# Fitting a nanobody to a stress-response A/B barrel protein

The surface covered by this nanobody ran along a helical stretch of the target and onto the neighbouring β-strands, mixing charged side chains with small nonpolar ones. The target was a bacterial stress-response A/B barrel domain-containing protein. All structures and binding outcomes here were computed, and none was measured.

Target sequence: MFRHVVMFTWTEDATEDQKAEVATRLRELPAVIGQLRDYVVGADAGINEGNFDFAVVADFDSPEDYLVYRDHPTHRAVIAEFIAPIVASRAAVQYAF

Starting nanobody: EVQLVESGGGLVQAGGSLRLFCAASGFTFSSYWMAWLRQAPGKRREWVALISGSGGSYYADSVKDRFTISRDNAKNTVSLQMNSLKPEDTAIYFCARQDDDGGMLWGQGTQVTVSS

Co-folded model of the target and the binder:
């Protein structure tokens, strides 16, 4: 199994509707990207200060299946339209398990 | 230093055509997806077209069949051919490099104005 983890912070002017739409559009991806074995996204719960604002956890059978997801045109369009306009920072890690 | 410089914007009558160009420097151009986005007055920036490093192209529904994105990896350029222009296509158009995990770097933009 191969796991891709990414976290975002949003810009201060990002609206709640914009943030909610990111989650909605990302959750549609498993229907069109068969390589996603598990795909969980969510906003930070707000319990601790200093956390990032949003996380994506994507699981694949292999790094090669992750590359299909990375370069899938539907995924790339979601990033360009909904994520890029409101993202302030990003961190990511990927590992086998 | 990474630079994206757009050109080719201007005033055009509805039904007309315009071709935008983007010159890229400071990175391995063929390794990146490139994009055109646009921002109309008072609206959010929206994606228009995407092109993969190998030349696969994808379009927003509002411009499909009217716009064509292309790239020349030897010259480090991406272009947008815009046909059958409508007043609602009026916007600042941005060339962008799309990073693998959602980052985008974009230029200063070029104004396109479509008059009726």
């Amino acid at each position: 199994m191969f796991r891709h983890v990414v976290m975002f912070t949003w810009t201060e002017d990002a609206t709640e509707d914009q943030k909610a739409e990111v989650a909605t559009r990302l959750r549609e991806l498993p229907a069109v990207i068969g390589q996603l074995r598990d795909y969980v996204v969510g906003a930070d719960a707000g319990i601790n200060e200093g956390n990032f604002d949003f996380a994506v956890v994507a699981d694949f059978d292999s790094p090669e299946d992750y590359l299909v997801y990375r370069d899938h045109p539907t995924h790339r369009a979601v990033i360009a339209e909904f994520i890029a306009p409101i993202v302030a920072s990003r961190a990511a890690v990927q590992y086998a398990f | 230093e990474v630079q994206l410089v757009e050109s080719g914007g201007g005033l055009v009558q509805a039904g007309g055509s315009l071709r935008l160009f983007c010159a890229a420097s400071g990175f391995t151009f063929s390794s990146y997806w490139m994009a055109w986005l646009r921002q109309a007055p008072g609206k959010r920036r929206e994606w228009v077209a995407l092109i993969s490093g190998s030349g696969g192209s994808y379009y927003a529904d509002s411009v499909k069949d009217r716009f064509t994105i292309s790239r020349d990896n030897a010259k480090n350029t991406v272009s947008l051919q815009m046909n059958s222009l409508k007043p609602e296509d009026t916007a600042i158009y941005f060339c962008a490099r799309q990073d693998d995990d959602g980052g985008m770097l974009w230029g200063q933009g070029t104004q396109v104005t479509v008059s009726s």

Numbering is sequential along each chain and follows no antibody scheme. In the starting model, binder Trp33 in CDR1 and Leu50 and Tyr58 in CDR2 covered target Asp71, Pro73, Arg76 and Ala77. Framework Trp47 and Trp106 extended the interface towards target Ala84, while CDR3 reached target His4, Arg70, Arg76 and Arg90.

Each round made one or more swaps in the parent sequence, meaning the best nanobody so far, and was judged against it.

## Round 1: Q98R

Q98R, in CDR3, made predicted binding much weaker. Binder Gln98 had rested against target Arg76 and formed hydrogen bonds with it, including one to its backbone. The variant could not be placed reliably on the target. A long, positive side chain was probably a poor neighbour for another arginine.

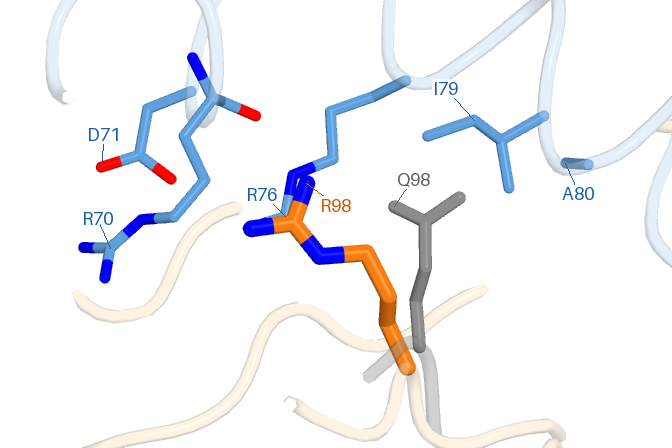
Q98R laid onto the parent's pose near target Arg70, Asp71 and Arg76, with the old side chain gray, the new one orange and target residues blue. Dashes in these pictures mark polar contacts in a single prediction; only those that persist from model to model count as bonds in the text.

## Round 2: Q98I

Predicted binding was also much weaker with Q98I, and the model found no convincing complex. Isoleucine could not make glutamine's side-chain hydrogen bonds to target Arg76. It also branches right beside the backbone, a shape that may have fitted badly at the base of CDR3.

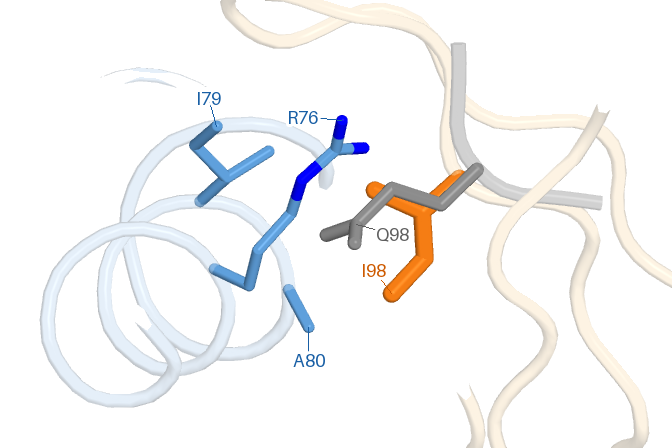
Q98I beside target Arg76, Ile79 and Ala80.

## Round 3: W33N

The CDR1 swap W33N weakened predicted binding sharply. Binder Trp33 had lain across target Asp71, Pro73 and Arg76 and donated a hydrogen bond to Asp71. With asparagine, the nanobody's position became uncertain, probably because a small amide could not replace the broad indole surface.

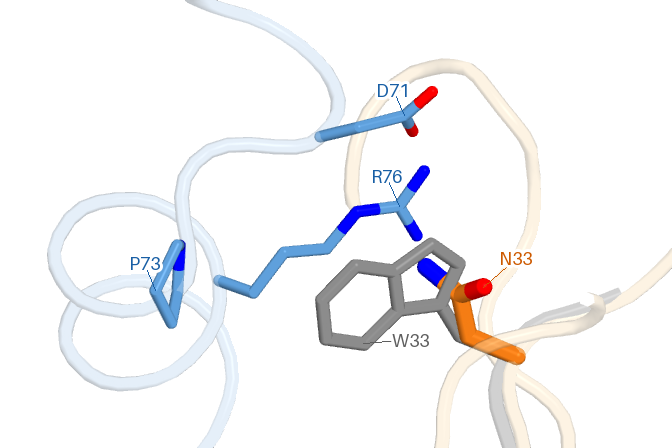
W33N superimposed on the parent's pose, with target Asp71, Pro73 and Arg76.

## Round 4: G56S, Q98E and G103E

Combining G56S in CDR2 with Q98E and G103E in CDR3 gave weaker predicted binding. Binder position 56 made no lasting contact before or after. Glu98 touched target Ile79 and held Arg76 through a salt bridge and a backbone hydrogen bond, replacing glutamine's side-chain bonds. Glu103 formed a salt bridge with target Arg90, which glycine had only grazed, while binder Arg44 lost its packing against target Gln18.

Two new salt bridges were thus not enough. The cost of drawing charged groups out of water may have offset them, but no single swap could be blamed.

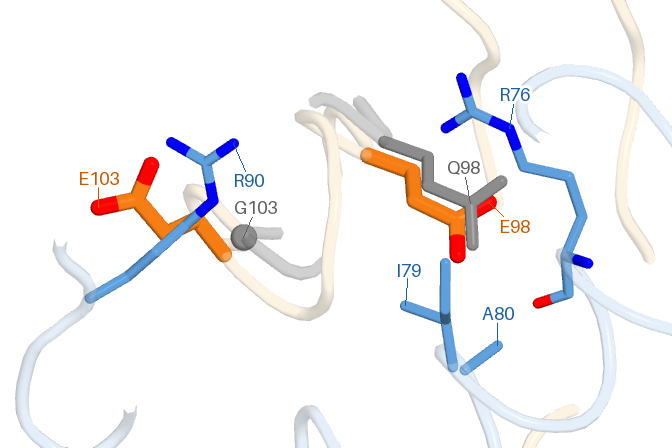
Q98E and G103E with target Arg76, Ile79, Ala80 and Arg90.

## Round 5: M104W

M104W, in CDR3, left predicted binding about the same and was not kept. Tryptophan covered target Ala80 and Ala84, as methionine had. Binder Leu50 shifted its packing from target Arg76 to Ala80, and binder Arg44 and Trp47 lost packing against target Gln18 and Ala77, respectively. The extra bulk seemed to rearrange contacts without a net benefit.

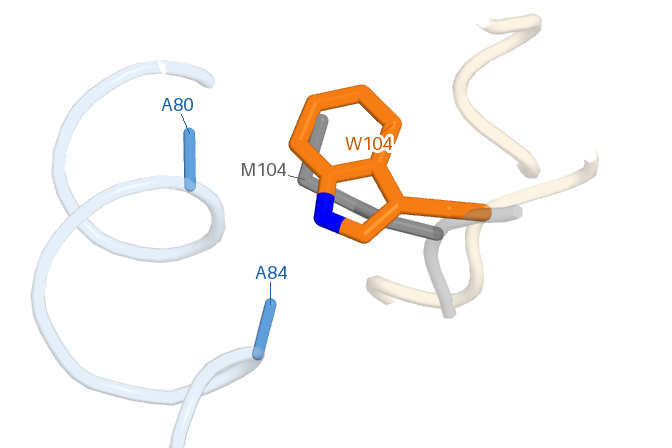
M104W next to target Ala80 and Ala84.

## Round 6: L50D

With L50D in CDR2, predicted binding became far weaker. Binder Leu50 had sat against target Arg76 and Ala77, whereas the variant had no dependable binding position. Although an arginine was close by, this spot apparently suited nonpolar packing better than a short, partly buried carboxylate.

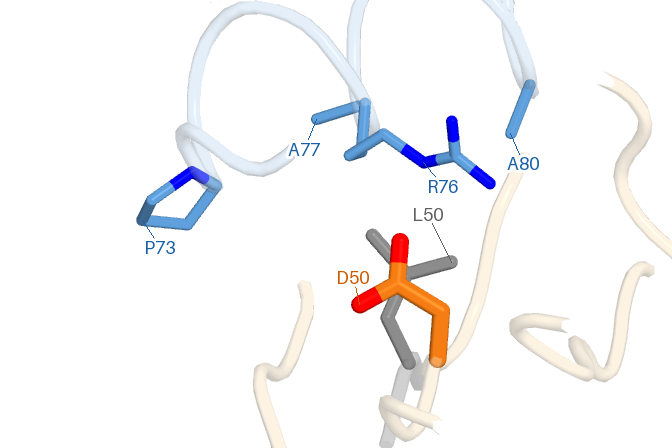
L50D among target Pro73, Arg76, Ala77 and Ala80.

## Round 7: D100E

D100E, in CDR3, strengthened predicted binding and entered the parent sequence. Binder Asp100 had touched target Arg70 and formed salt bridges with both Arg70 and Arg76. Glutamate, longer by one methylene group, kept only the packing against Arg70. These contacts did not explain the gain.

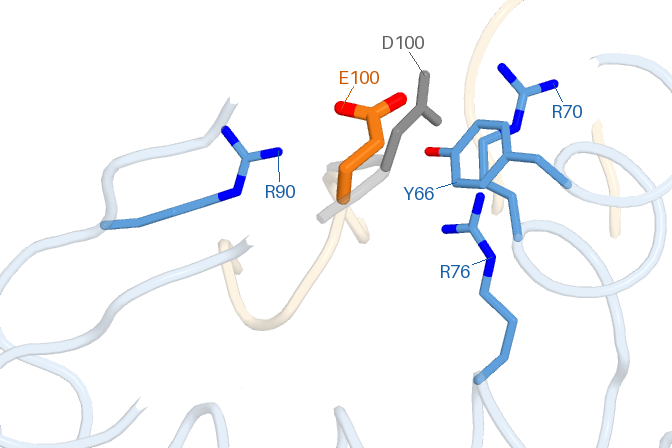
D100E with target Tyr66, Arg70, Arg76 and Arg90.

## Round 8: D101Y

Predicted binding hardly changed with the CDR3 swap D101Y, which was set aside. In the parent sequence, Asp101 hydrogen-bonded to target His4, lay against Val6, Phe8 and Arg90, and paired with the charge of Arg90. Tyrosine retained only the Arg90 packing.

Among other shifts, binder Trp33 lost its hydrogen bond to target Asp71, and the backbone of binder Trp47 gained one to target Glu81. Why the losses cost so little was unclear.

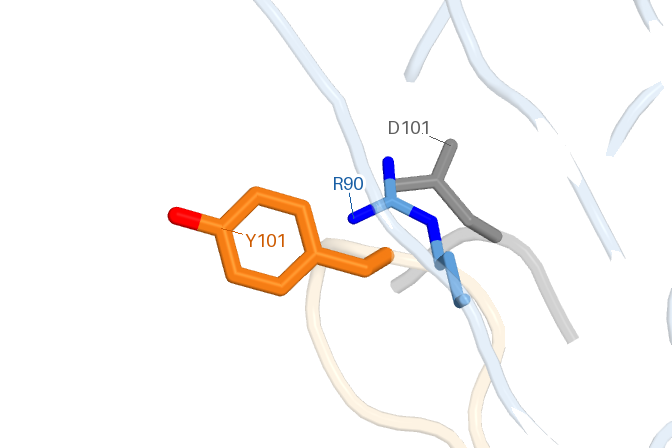
D101Y near target Arg90, with the old binder laid onto the new pose.

## Round 9: W33K

W33K produced much weaker predicted binding. The packing of binder Trp33 against target Asp71 and Arg76 gave way to an uncertain complex. Lysine could in principle have paired with Asp71, but its flexible chain was probably a poor substitute for a flat ring.

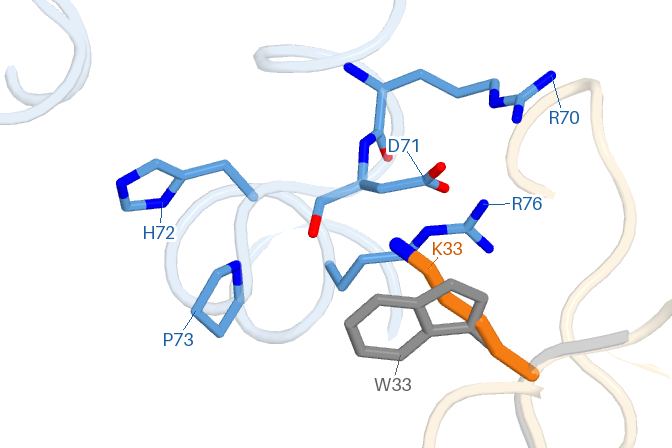
W33K overlaid on the parent's pose, near target Arg70, Asp71, Pro73 and Arg76.

## Round 10: G102D

G102D, in CDR3, made no appreciable difference to predicted binding, so glycine stayed. Binder Gly102 had skimmed target Ile79, Ile83, Ala84 and Val87. Aspartate pressed against target Phe8, Ile79 and Arg90 and formed a salt bridge with the arginine. However, hydrogen bonds from other binder residues to target His4, Asp71 and Arg76 disappeared, so gains and losses may have cancelled.

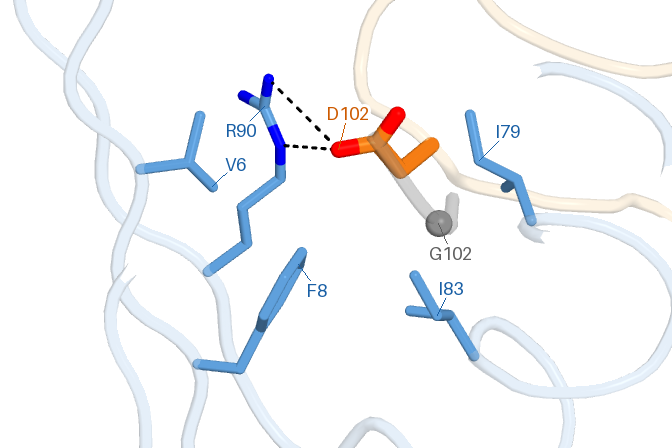
G102D with target Val6, Phe8, Ile79, Ile83 and Arg90.

## Round 11: Q98Y

Q98Y left predicted binding far weaker. Tyrosine still touched target Arg76 and Ile79 and bonded to the Arg76 backbone, but lacked glutamine's other hydrogen bonds to that residue. Binder Trp33 and Asp101 lost their hydrogen bonds to target Asp71 and His4, and binder Glu100 came away from target Arg70. Accommodating the large ring may have disturbed the surrounding interface.

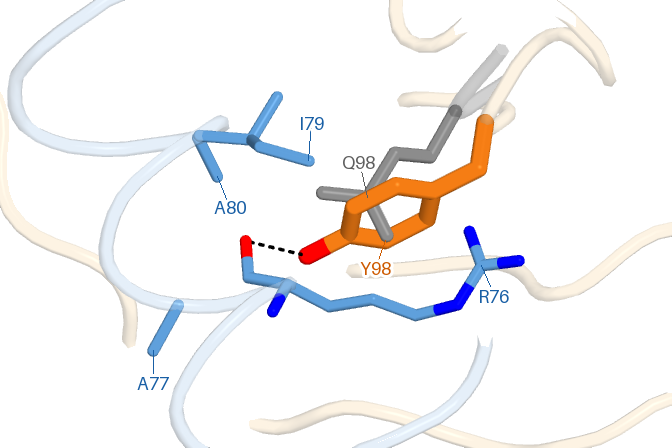
Q98Y beside target Arg76, Ala77, Ile79 and Ala80.

## Round 12: W33Q, L50Y and D101M

Together, W33Q, L50Y and D101M weakened predicted binding greatly. One residue in each CDR changed, and no trustworthy arrangement emerged. Binder Trp33 and Leu50 had held the helical surface around target Arg76, while Asp101 had reached the strands. Given rounds 3 and 9, losing tryptophan might have been enough, but the three effects were not separable.

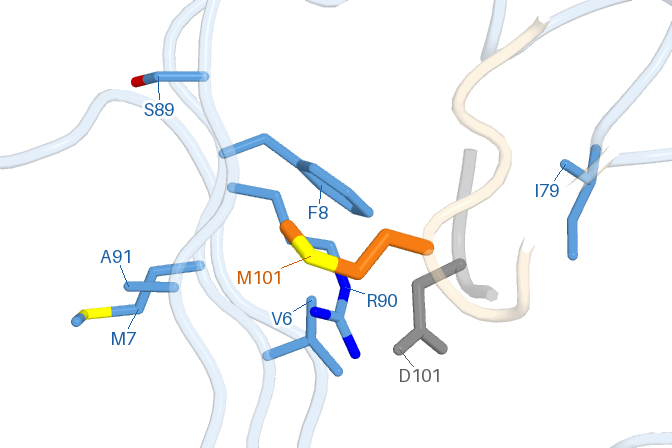
D101M placed on the parent's pose, near target Val6, Phe8, Ile79 and Arg90.

## Round 13: W33I

Much weaker predicted binding followed W33I, and the nanobody again lacked a reliable placement. Isoleucine offered neither the indole's broad face for target Asp71 and Arg76 nor its hydrogen-bond donor. Nonpolar character alone therefore seemed insufficient at binder position 33.

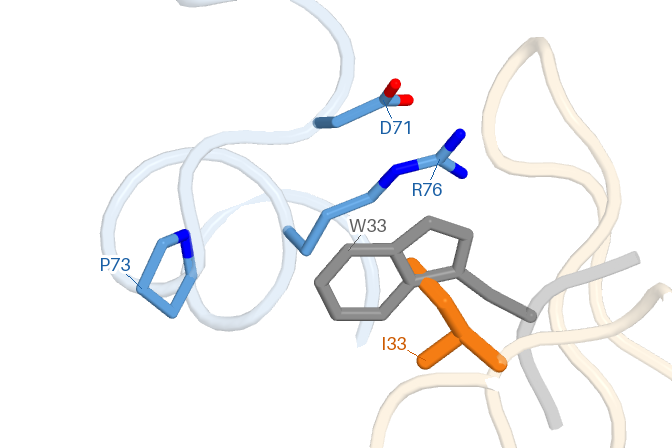
W33I with target Asp71, Pro73 and Arg76.

## Round 14: G103L

Predicted binding grew stronger with G103L in CDR3, and the swap joined D100E in the parent sequence. Glycine had made no steady contact, whereas leucine reached target Val87 and Arg90. The benefit plausibly came from nonpolar packing against valine and the hydrocarbon part of arginine. Replacing glycine may also have steadied the loop.

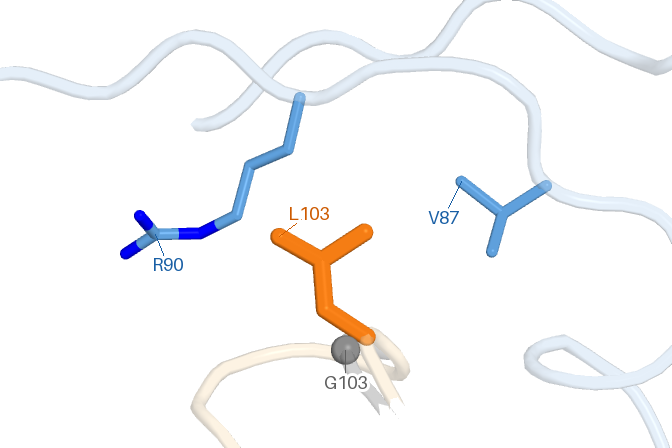
G103L next to target Val87 and Arg90.

## Round 15: Q98L, E100N and M104A

The CDR3 swaps Q98L, E100N and M104A jointly gave stronger predicted binding, and all were carried forward. Binder Leu98 gave up glutamine's hydrogen bonds to target Arg76 and settled against Ala80. Asn100 kept the contact with target Arg70 and added a hydrogen bond to Arg76. Ala104 only brushed target Ala84, where methionine had covered both Ala80 and Ala84.

Elsewhere, binder Asp99 gained packing and a salt bridge with target Arg90, while binder Leu103 loosened from target Val87. The loop may have redistributed its work, with Leu98 taking over Ala80 and Asn100 engaging Arg76. No swap was tested alone, so the credit belonged to the set.

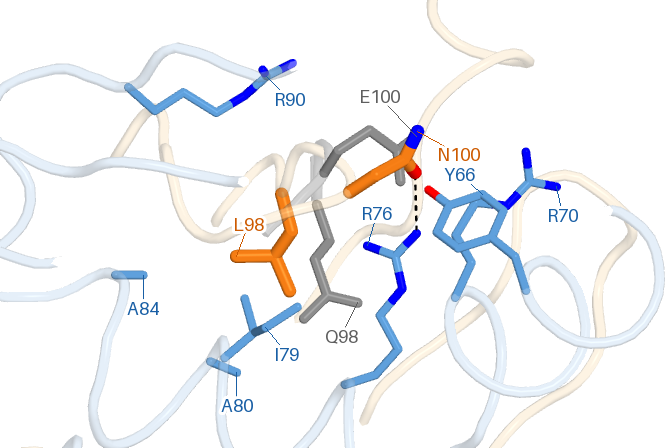
Q98L and E100N with target residues including Arg70, Arg76, Ala80 and Arg90.

## Round 16: L98Y, N100A and L103T

Predicted binding was far weaker after L98Y, N100A and L103T, and the complex could not be modelled with confidence. Tyrosine added bulk where binder Leu98 had met target Ala80, and alanine removed the amide that had bonded to target Arg76. Threonine replaced a leucine lying lightly along target Val87 to Arg90. Round 11 made tyrosine a suspect, though any of the three could have contributed.

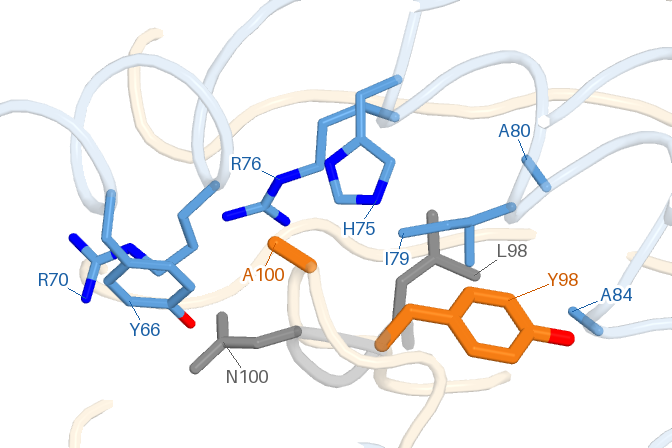
N100A and L98Y near target Arg70, Arg76, Ile79 and Ala80.

## Round 17: G56S

On its own, G56S left predicted binding essentially unchanged and was not adopted. Neither glycine nor serine held a contact with the target from this CDR2 position. This suggested that the loss in round 4 came from one or both glutamates, although the parent sequence had since changed.

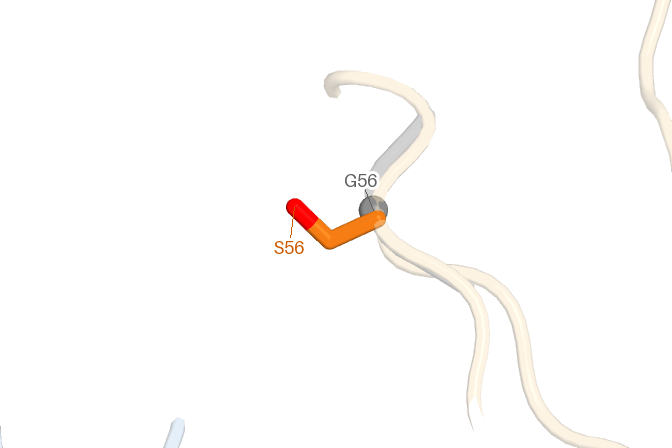
G56S, with no target residue close enough to be drawn.

## The final design

The best design came from round 15 and differed from the start by Q98L, D100N, G103L and M104A, all in CDR3. Its predicted binding was much stronger than that of the starting nanobody, and its interface was modelled with confidence.

Final sequence: EVQLVESGGGLVQAGGSLRLFCAASGFTFSSYWMAWLRQAPGKRREWVALISGSGGSYYADSVKDRFTISRDNAKNTVSLQMNSLKPEDTAIYFCARLDNDGLALWGQGTQVTVSS

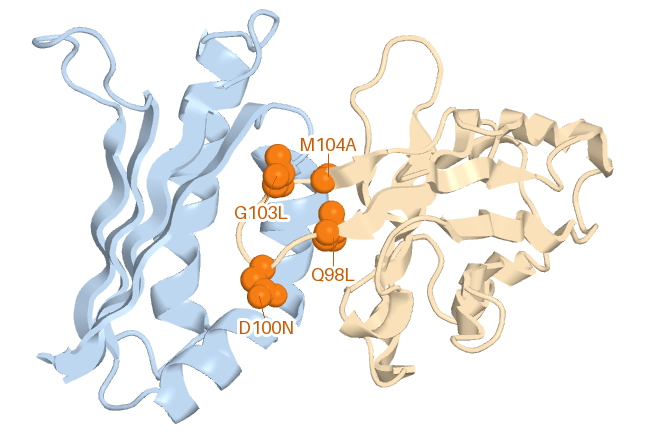
The final complex, with the target pale blue, the binder pale orange and side chains that differ from the start as orange spheres.

## What this target wanted from a binder

On the helical surface, the predictions favored tryptophan at binder position 33, against target Asp71 and Arg76, and nonpolar leucine at 50, against Arg76 and Ala77. Binder Trp47, Tyr58 and Trp106 added aromatic packing between target Pro73 and Pro85, but were never varied.

In CDR3, the favored combination was leucine at 98 for target Ala80, a neutral amide at 100 for target Arg70 and Arg76, and a small alanine at 104. Leucine was preferred to glycine at 103, though its final contacts were light. Binder Asp99 and Asp101 paired with target Arg90, although position 101 had tolerated tyrosine in an earlier parent sequence.

The predictions argued against replacing binder Trp33, putting aspartate at 50, or using arginine, isoleucine or tyrosine at 98. Despite the target's arginines, extra acidic residues brought no predicted gain, and side-chain shape and the fit of the whole loop appeared to matter more than added salt bridges.